Student: What surface does this minibinder cover on its target, a DUF4358 domain-containing protein from Erysipelotrichaceae?

The target is: MKLQKILTAAMVLVSLSACRTEEPADREELTVSSIADALLECYDVPMTEEDSASLENLLRISPDSFSDAKGYLSEEQDGQLLFVAEAADDETAAEIYDAMSYYLSSLQNTASMYSPNELKMLNDGYLVTREHFVILSVCADRTAVEKQAAAIF

The starting binder is: MIEEAIRLFKEFKGSPDFRYYLKIVLARIKDFGDKASTKEEARKAAVDYLDEIKEASKGKPLLFQLVKQLLFELFEAKIKDPDFIPPFLN

Backbone model:
């Protein structure tokens, strides 16, 4: 009788300890900031951080479309950029992806008028959805970005 | 002026001060587009104004990005329809 009650209590305590142990599950935790920090290593020009409200403006999407987001624009004004957004679900991720794709197309149209070099870089633009993150990268070193993104995910 | 525009862009959506600066930018783009008489002249004038924007917006990449895209959107709209009048309340 007492031994069975003790074993039951020990099983409950082990379960509670396992729940507390699950709290530091850092290995799988990706954030907009951690993804952006890793991808920024591929850029060798100064980048200025822009907030999620600024990204909603640039992308012309509905307010509060992002669960989290950060944008980076090149201080060299050479067309390099990095947008990293997190969506709450697959439908919202698809909407963000479409907004970024449309934005990239508009940048290509503009660059075709004044900069063949910027257009070439934009044509190599890296746009992907990974889990609930959507990434648009326009970088002078597309290969480095693609490799780094593969390493993150 | 450009530094003020950058602060207002960061507070975009519904800001009366952003609308004021947007009107100034649109007026300059309109005046610029109205002076051109051919498609090639309009494109060259837009490129020349972009160079002025680049210099004026150094250290302000968001302002540069927004005004660049707006400039070329208005340029294309004006080429497609010479009677096009830019909206002031977007």
């Amino acid at each position: 009788m007492k031994l069975q009650k003790i074993l039951t209590a020990a099983m409950v305590l082990v379960s509670l300890s396992a729940c507390r142990t699950e709290e530091p599950a850092d290995r799988e935790e990706l954030t907009v900031s951690s993804i952006a920090d890793a991808l920024l290593e591929c850029y060798d020009v100064p980048m200025t951080e822009e907030d999620s409200a600024s990204l909603e403006n640039l992308l012309r999407i509905s307010p509060d479309s992002f669960s989290d987001a950060k944008g980076y624009l090149s201080e060299e004004q050479d067309g390099q950029l990095l947008f990293v957004a997190e969506a709450a679900d697959d439908e919202t991720a698809a909407e963000i992806y479409d907004a970024m794709s449309y934005y990239l197309s508009s940048l290509q149209n503009t660059a075709s008028m004044y900069s063949p070099n910027e257009l070439k870089m934009l044509n190599d633009g890296y746009l992907v959805t990974r889990e609930h993150f959507v990434i648009l990268s326009v970088c002078a070193d597309r290969t480095a970005v693609e490799k780094q993104a593969a390493a993150i995910f | 002026m450009i530094e003020e525009a950058i602060r207002l862009f960061k507070e975009f959506k519904g800001s009366p001060d952003f609308r004021y600066y947007l009107k100034i930018v649109l007026a300059r783009i309109k005046d610029f587009g109205d002076k051109a008489s051919t498609k090639e002249e309009a494109r060259k004038a837009a490129v020349d104004y972009l160079d002025e924007i680049k210099e004026a917006s150094k250290g302000k990449p968001l302002l540069f990005q927004l005004v660049k895209q707006l400039l070329f959107e208005l340029f294309e709209a004006k080429i497609k329809d010479p009677d096009f009048i830019p909206p002031f309340l977007n």

Tutor: It covers a largely helical patch, with the target's Leu58, Leu73, Met113 and Tyr114 among polar residues such as Gln77, Thr110 and Glu118. All structures and binding outcomes here come from computation, not experiment. Each variant is built on and compared with the reference, the best design so far.

Student: The binder's Arg43 hydrogen-bonds to the target's Met113 backbone, Glu76 to Asn109, and Gln65 to Tyr103 while touching Leu58 and Leu73. Are R43E, Q65H and E76V together predicted to hurt binding?

Tutor: Yes, severely. No reliable binding arrangement emerges. Losing those hydrogen bonds may be responsible, but no single mutation can be blamed.

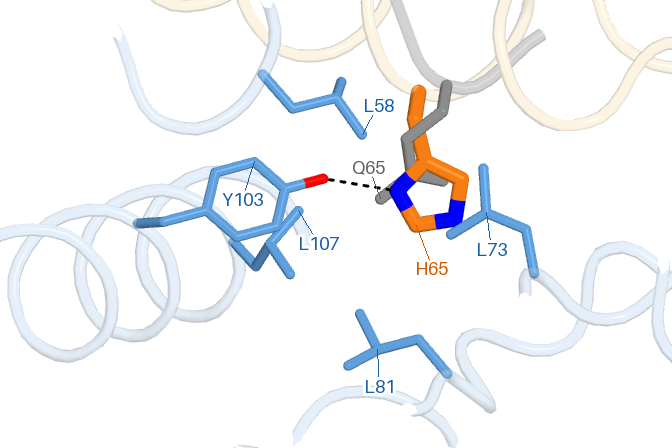
Q65H is shown near the target's Leu58, Leu73 and Tyr103, with the old side chain gray, the new one orange and target residues blue. Here and below, any dashes link polar atoms that lie close in one sampled model; only those that persist from model to model count as bonds in the text.

Student: The binder's Leu62, on helix 4, nestles among the target's Glu50, Ser54, Leu58 and Leu73. Is L62T predicted to be better, worse or the same?

Tutor: Far worse, with no dependable placement on the target. Threonine is shorter and more polar, so it probably cannot fill the space against those leucines.

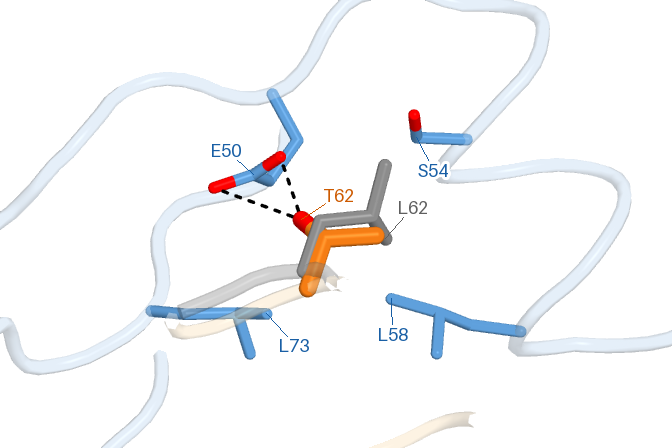
L62T is shown with the target's Glu50, Ser54, Leu58 and Leu73.

Student: The binder's Lys68 contacts the target's Thr110, Tyr114 and Glu118, Gln69 meets Leu107 and Thr110, and Glu76 bonds to Asn109. Is K68R with Q69I and E76N worth pursuing?

Tutor: No, it is predicted to bind worse. Arg68 keeps the Glu118 salt bridge and hydrogen-bonds to Thr110 and the Leu107 backbone instead of Tyr114. Ile69 only grazes the target's Tyr103 and Ser106, and Asn76 has no lasting partner. The lost polar contacts may outweigh the new ones.

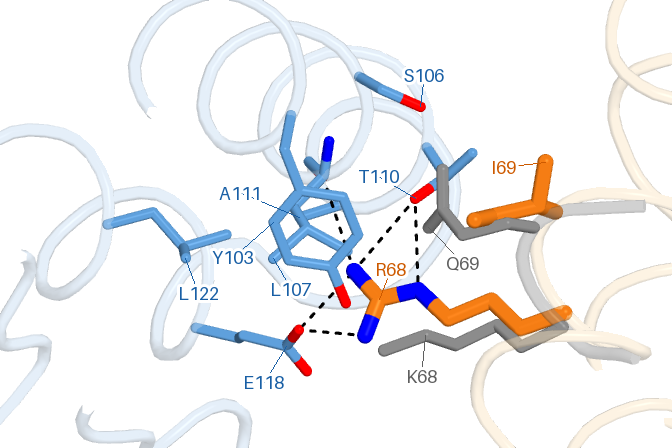
K68R and Q69I are shown near the target's Leu107, Thr110 and Glu118.

Student: The binder's loop residue Lys58 brushes the target's Gln77, while Leu62 and Gln65 share the target's Leu58 and Leu73. What is the expected outcome of K58S, L62W and Q65F?

Tutor: Probably greatly diminished binding. The binder finds no convincing position. Two bulky aromatic side chains may crowd the leucine patch, though their effects are not separated.

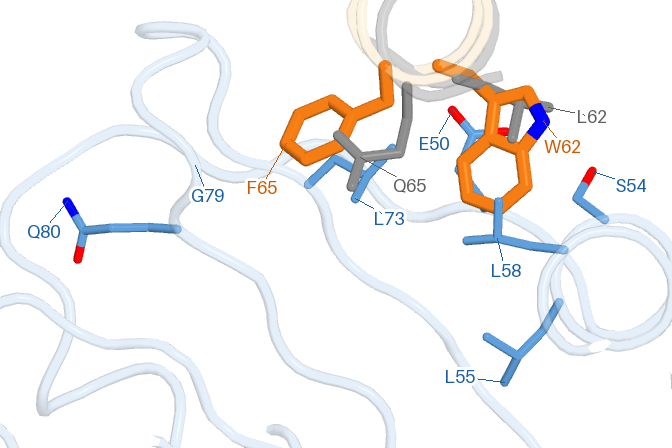
L62W and Q65F are shown near the target's Ser54, Leu58 and Leu73.

Student: The binder's Phe12 rests on the target's Asn57, and Lys54 bonds through its backbone to Gln77, which Lys58 brushes. Would ordering F12L, K54R and K58M give me a better binder?

Tutor: No, a worse one is predicted. Leu12 loses Asn57, Arg54 bonds to Gln77's backbone, and Met58 skims the target's Glu75 and Gln77. The binder's Pro61 also loses Glu75. Reduced packing is a plausible cause.

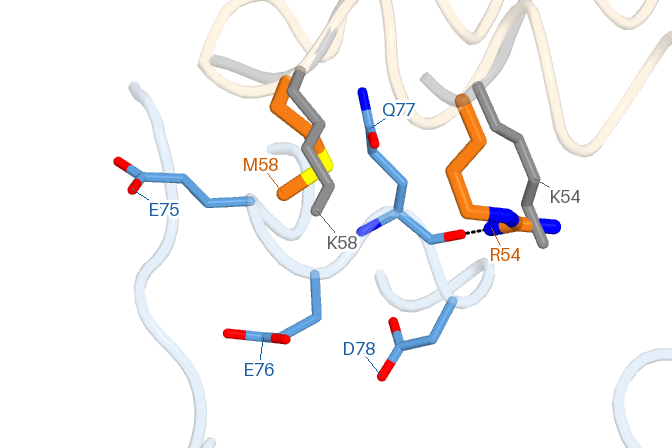
K54R and K58M are shown near the target's Glu75 and Gln77.

Student: The binder's Glu73 forms a salt bridge with the target's Arg60. If we swap in E73F, does it hold on differently?

Tutor: Yes, its predicted hold weakens. Phe73 only grazes the target's Ser106 and Thr110, and the binder's Leu50 loses the target's Tyr114. The ring apparently offers little in exchange for the charge pair.

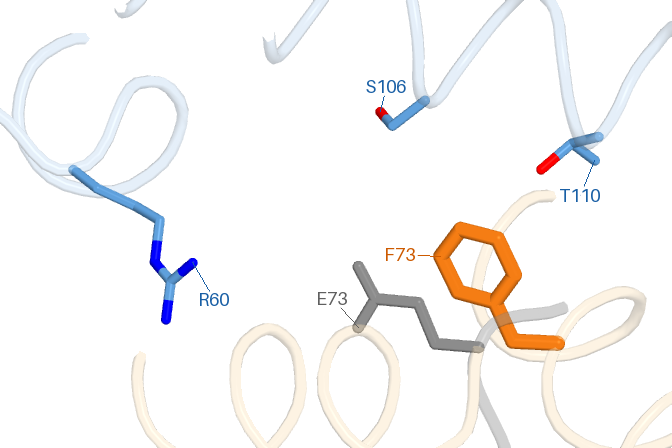
E73F is shown with the target's Arg60, Ser106 and Thr110.

Student: Is Q65L predicted to hurt binding, given Gln65's contacts with the target's Leu58, Leu73 and Tyr103?

Tutor: No, predicted binding is essentially unchanged, so the reference stays. Leu65 keeps only Leu73, and the binder shifts. Among other changes, its Arg43 gains the target's Tyr114 while its Leu50 loses it. Gains and losses may cancel.

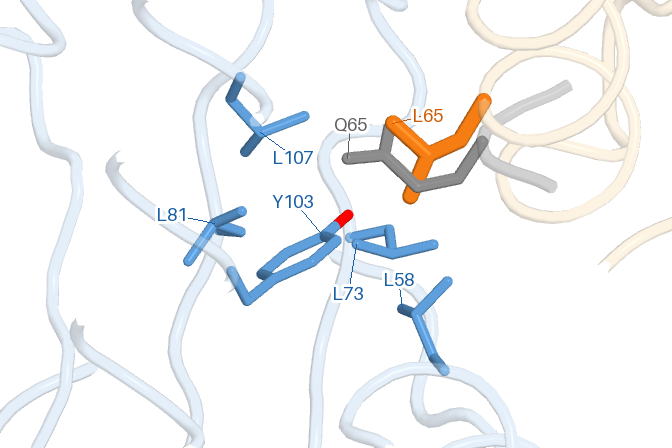
Q65L is shown near the target's Leu58, Leu73 and Tyr103.

Student: The binder's Val47 touches the target's Tyr114, Pro61 lies against Thr48 and Leu73 through Glu75, and Leu62 sits in the leucine patch. How is V47Y with P61M and L62V predicted to compare with the reference?

Tutor: Far worse, without a trustworthy docked arrangement. This fits a need for leucine's shape at position 62, although either enlarged side chain could also interfere.

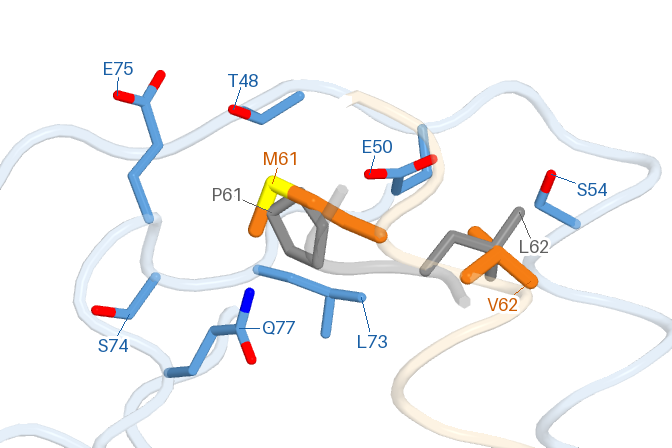
P61M and L62V are shown near the target's Thr48, Glu50 and Leu73.

Student: The binder's Lys58 makes only glancing contact with the target's Gln77. Is K58Y worth pursuing?

Tutor: No, modelled binding is worse. Tyr58 skims the target's Glu75, Glu76 and Gln77, and the binder's Pro61 loses Glu75. A positive charge may suit this acidic loop better.

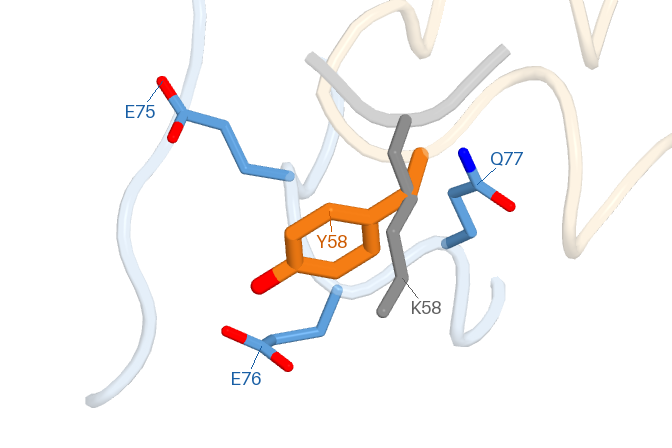
K58Y is shown with the target's Glu75, Glu76 and Gln77.

Student: The binder's Leu74, on helix 4, has no persistent target contact. What is the expected outcome of L74M?

Tutor: Probably improved binding, and this variant becomes the reference. Met74 has no lasting target contact either, so the contacts do not explain the gain.

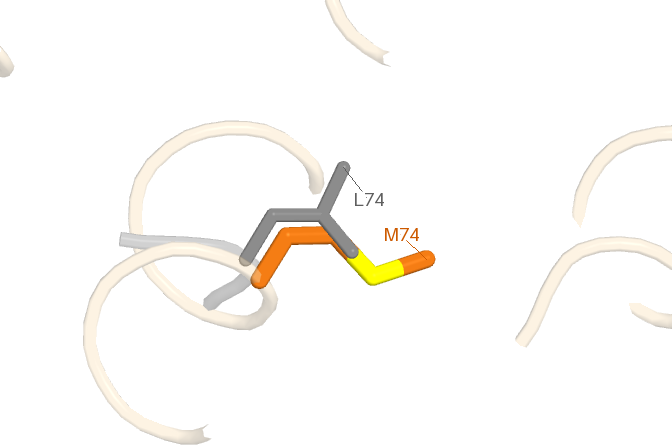
L74M is shown, with no target residue close enough to draw.

Student: The binder's Gln65 sits at the leucine patch, while Val67 and Leu70 lack stable target contacts. Would ordering Q65L, V67I and L70A give me a better binder?

Tutor: No, a worse one is expected. Leu65 touches the target's Leu58 and Leu73, but the binder's Leu66 loses Leu58, and the target's Arg60 switches from the binder's Glu73 to Glu4. Ile67 and Ala70 stay off the interface. Since Q65L alone is neutral on the starting design, they may disturb the helix's internal support.

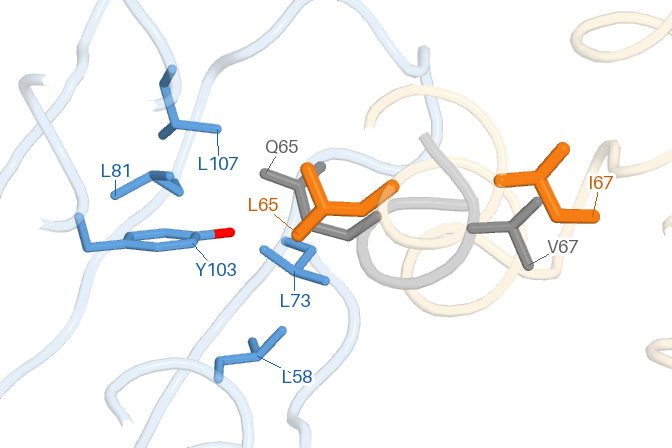
Q65L and V67I are shown near the target's Leu58, Leu73 and Tyr103.

Student: In the reference, the binder's Arg7 hydrogen-bonds to the target's Asn57, while Lys39 and Ala56 have no regular target partner. With R7Y, K39Y and A56E, does it hold on differently?

Tutor: Yes, it is predicted to hold on far better, and all three mutations carry forward. Tyr7 and Glu56 make no lasting contact, and Tyr39 brushes the target's Met113. The binder's Lys68 gains packing and a hydrogen bond with the target's Tyr114, while Gln65 loses Leu58. The benefit may be indirect, and no one mutation can take credit.

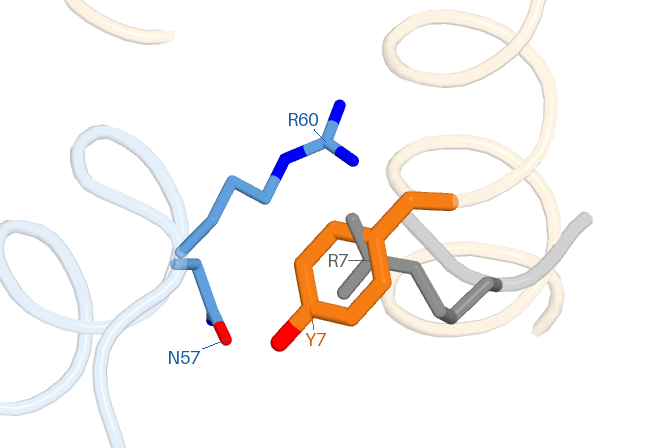
R7Y is shown near the target's Asn57 and Arg60, with the old binder laid onto the new pose.

Student: The binder's Ala46, on helix 3, does not consistently touch the target. Is A46L predicted to hurt binding?

Tutor: Yes, greatly. Leu46 also stays off the interface. Helix 1 gains contact with the target's Asn57, but the binder's Pro61, Gln65 and Gln69 lose Glu75, Leu73 and Leu107, respectively. Extra bulk probably disturbs how the helices fit together.

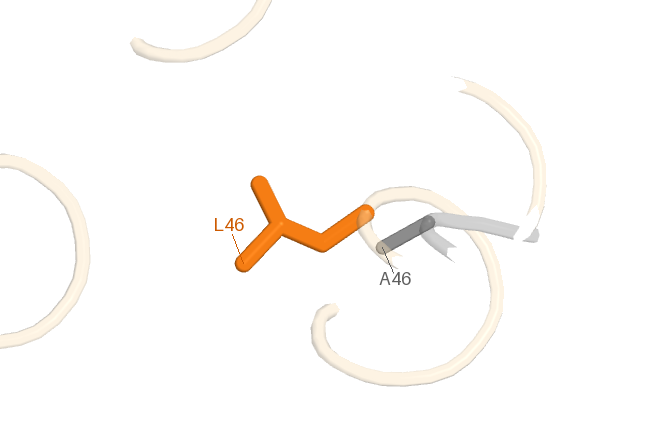
A46L is shown, with no target residue near enough to draw.

Student: The binder's Glu73 now just grazes the target's Thr110, and Ser15 and Lys80 lack regular target partners. Is S15Y with E73N and K80A predicted to be better, worse or the same?

Tutor: Better, making it the reference. Tyr15 brushes the target's Glu50 and Ser54, Asn73 still grazes Thr110, and Ala80 stays clear. The binder's Tyr7 gains the target's Asn57 and Phe12 gains Leu58, while Gln65 loses Leu73 and Tyr103. Closer seating of helix 1 may explain the gain.

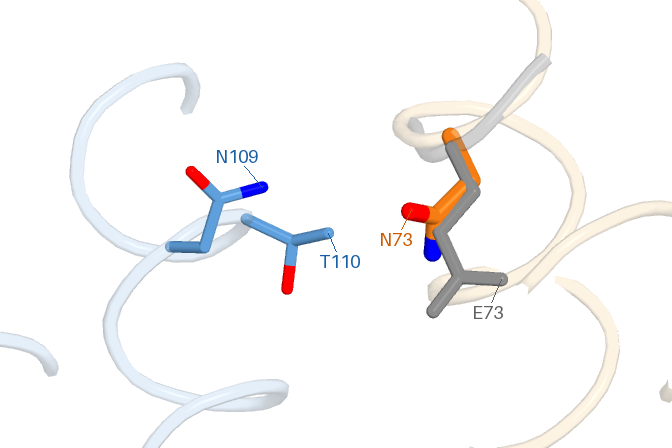
E73N is shown with the target's Asn109 and Thr110.

Student: The binder's Leu50 leans on the target's Tyr114, Phe64 on Gln77, and Phe75 lightly on Met113. What is the expected outcome of L50F, F64L and F75V?

Tutor: Probably diminished binding. Phe50 and Leu64 keep their partners, but Val75 does not. Despite new contacts from the binder's Asp51 and Pro61, its Lys54 and Ser57 lose hydrogen bonds to Gln77, which may be the greater cost.

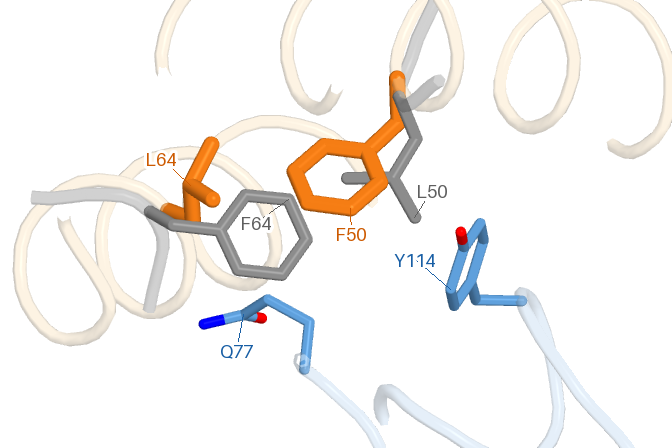
L50F and F64L are shown with the target's Gln77 and Tyr114.

Student: Which design comes out best overall?

Tutor: The one carrying R7Y, S15Y, K39Y, A56E, E73N, L74M and K80A. It is predicted to bind far better than the start, with a confidently modelled interface.

Its sequence is: MIEEAIYLFKEFKGYPDFRYYLKIVLARIKDFGDKASTYEEARKAAVDYLDEIKEESKGKPLLFQLVKQLLFNMFEAKIADPDFIPPFLN

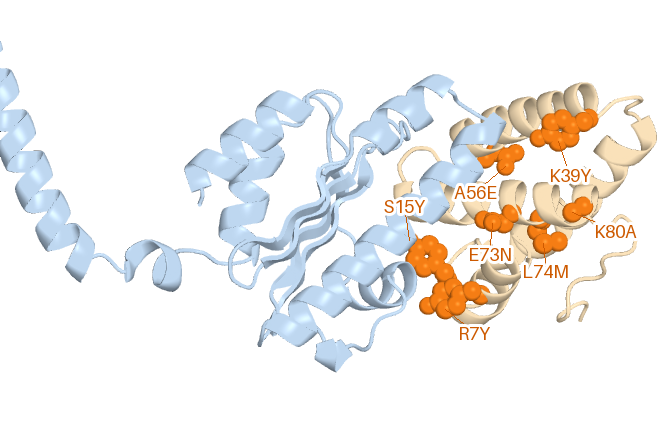
The whole final complex is shown with the target pale blue, the binder pale orange and side chains that differ from the start as orange spheres.

Student: So what does this target want from a binder?

Tutor: The predictions favor a helix 4 that matches each part of the surface. Compact, nonpolar Pro61 and Leu62 cover the target's leucine patch, and aromatic Phe72 covers Thr110, Met113 and Tyr114. Positive Lys68 pairs with the target's Glu118, while polar Gln69 and Glu76 hydrogen-bond to Thr110 and Asn109.

On helix 3, they favor nonpolar Val47 and Leu50 against the target's Tyr114, and hydrogen bonds from Lys54 and Ser57 to Gln77. Helix 1 adds aromatic Tyr7 and Phe12 at the target's Asn57, and acidic Glu4 at Arg60. Most of these roles rest on modelled contacts rather than isolated mutations.

The predictions disfavor replacing the binder's Leu62 or Lys58, enlarging Ala46, or putting phenylalanine at position 73, whereas position 65 tolerates leucine alone. They also favor attention beyond the main contacts, since the improving variants change residues at the edge of the interface or away from it.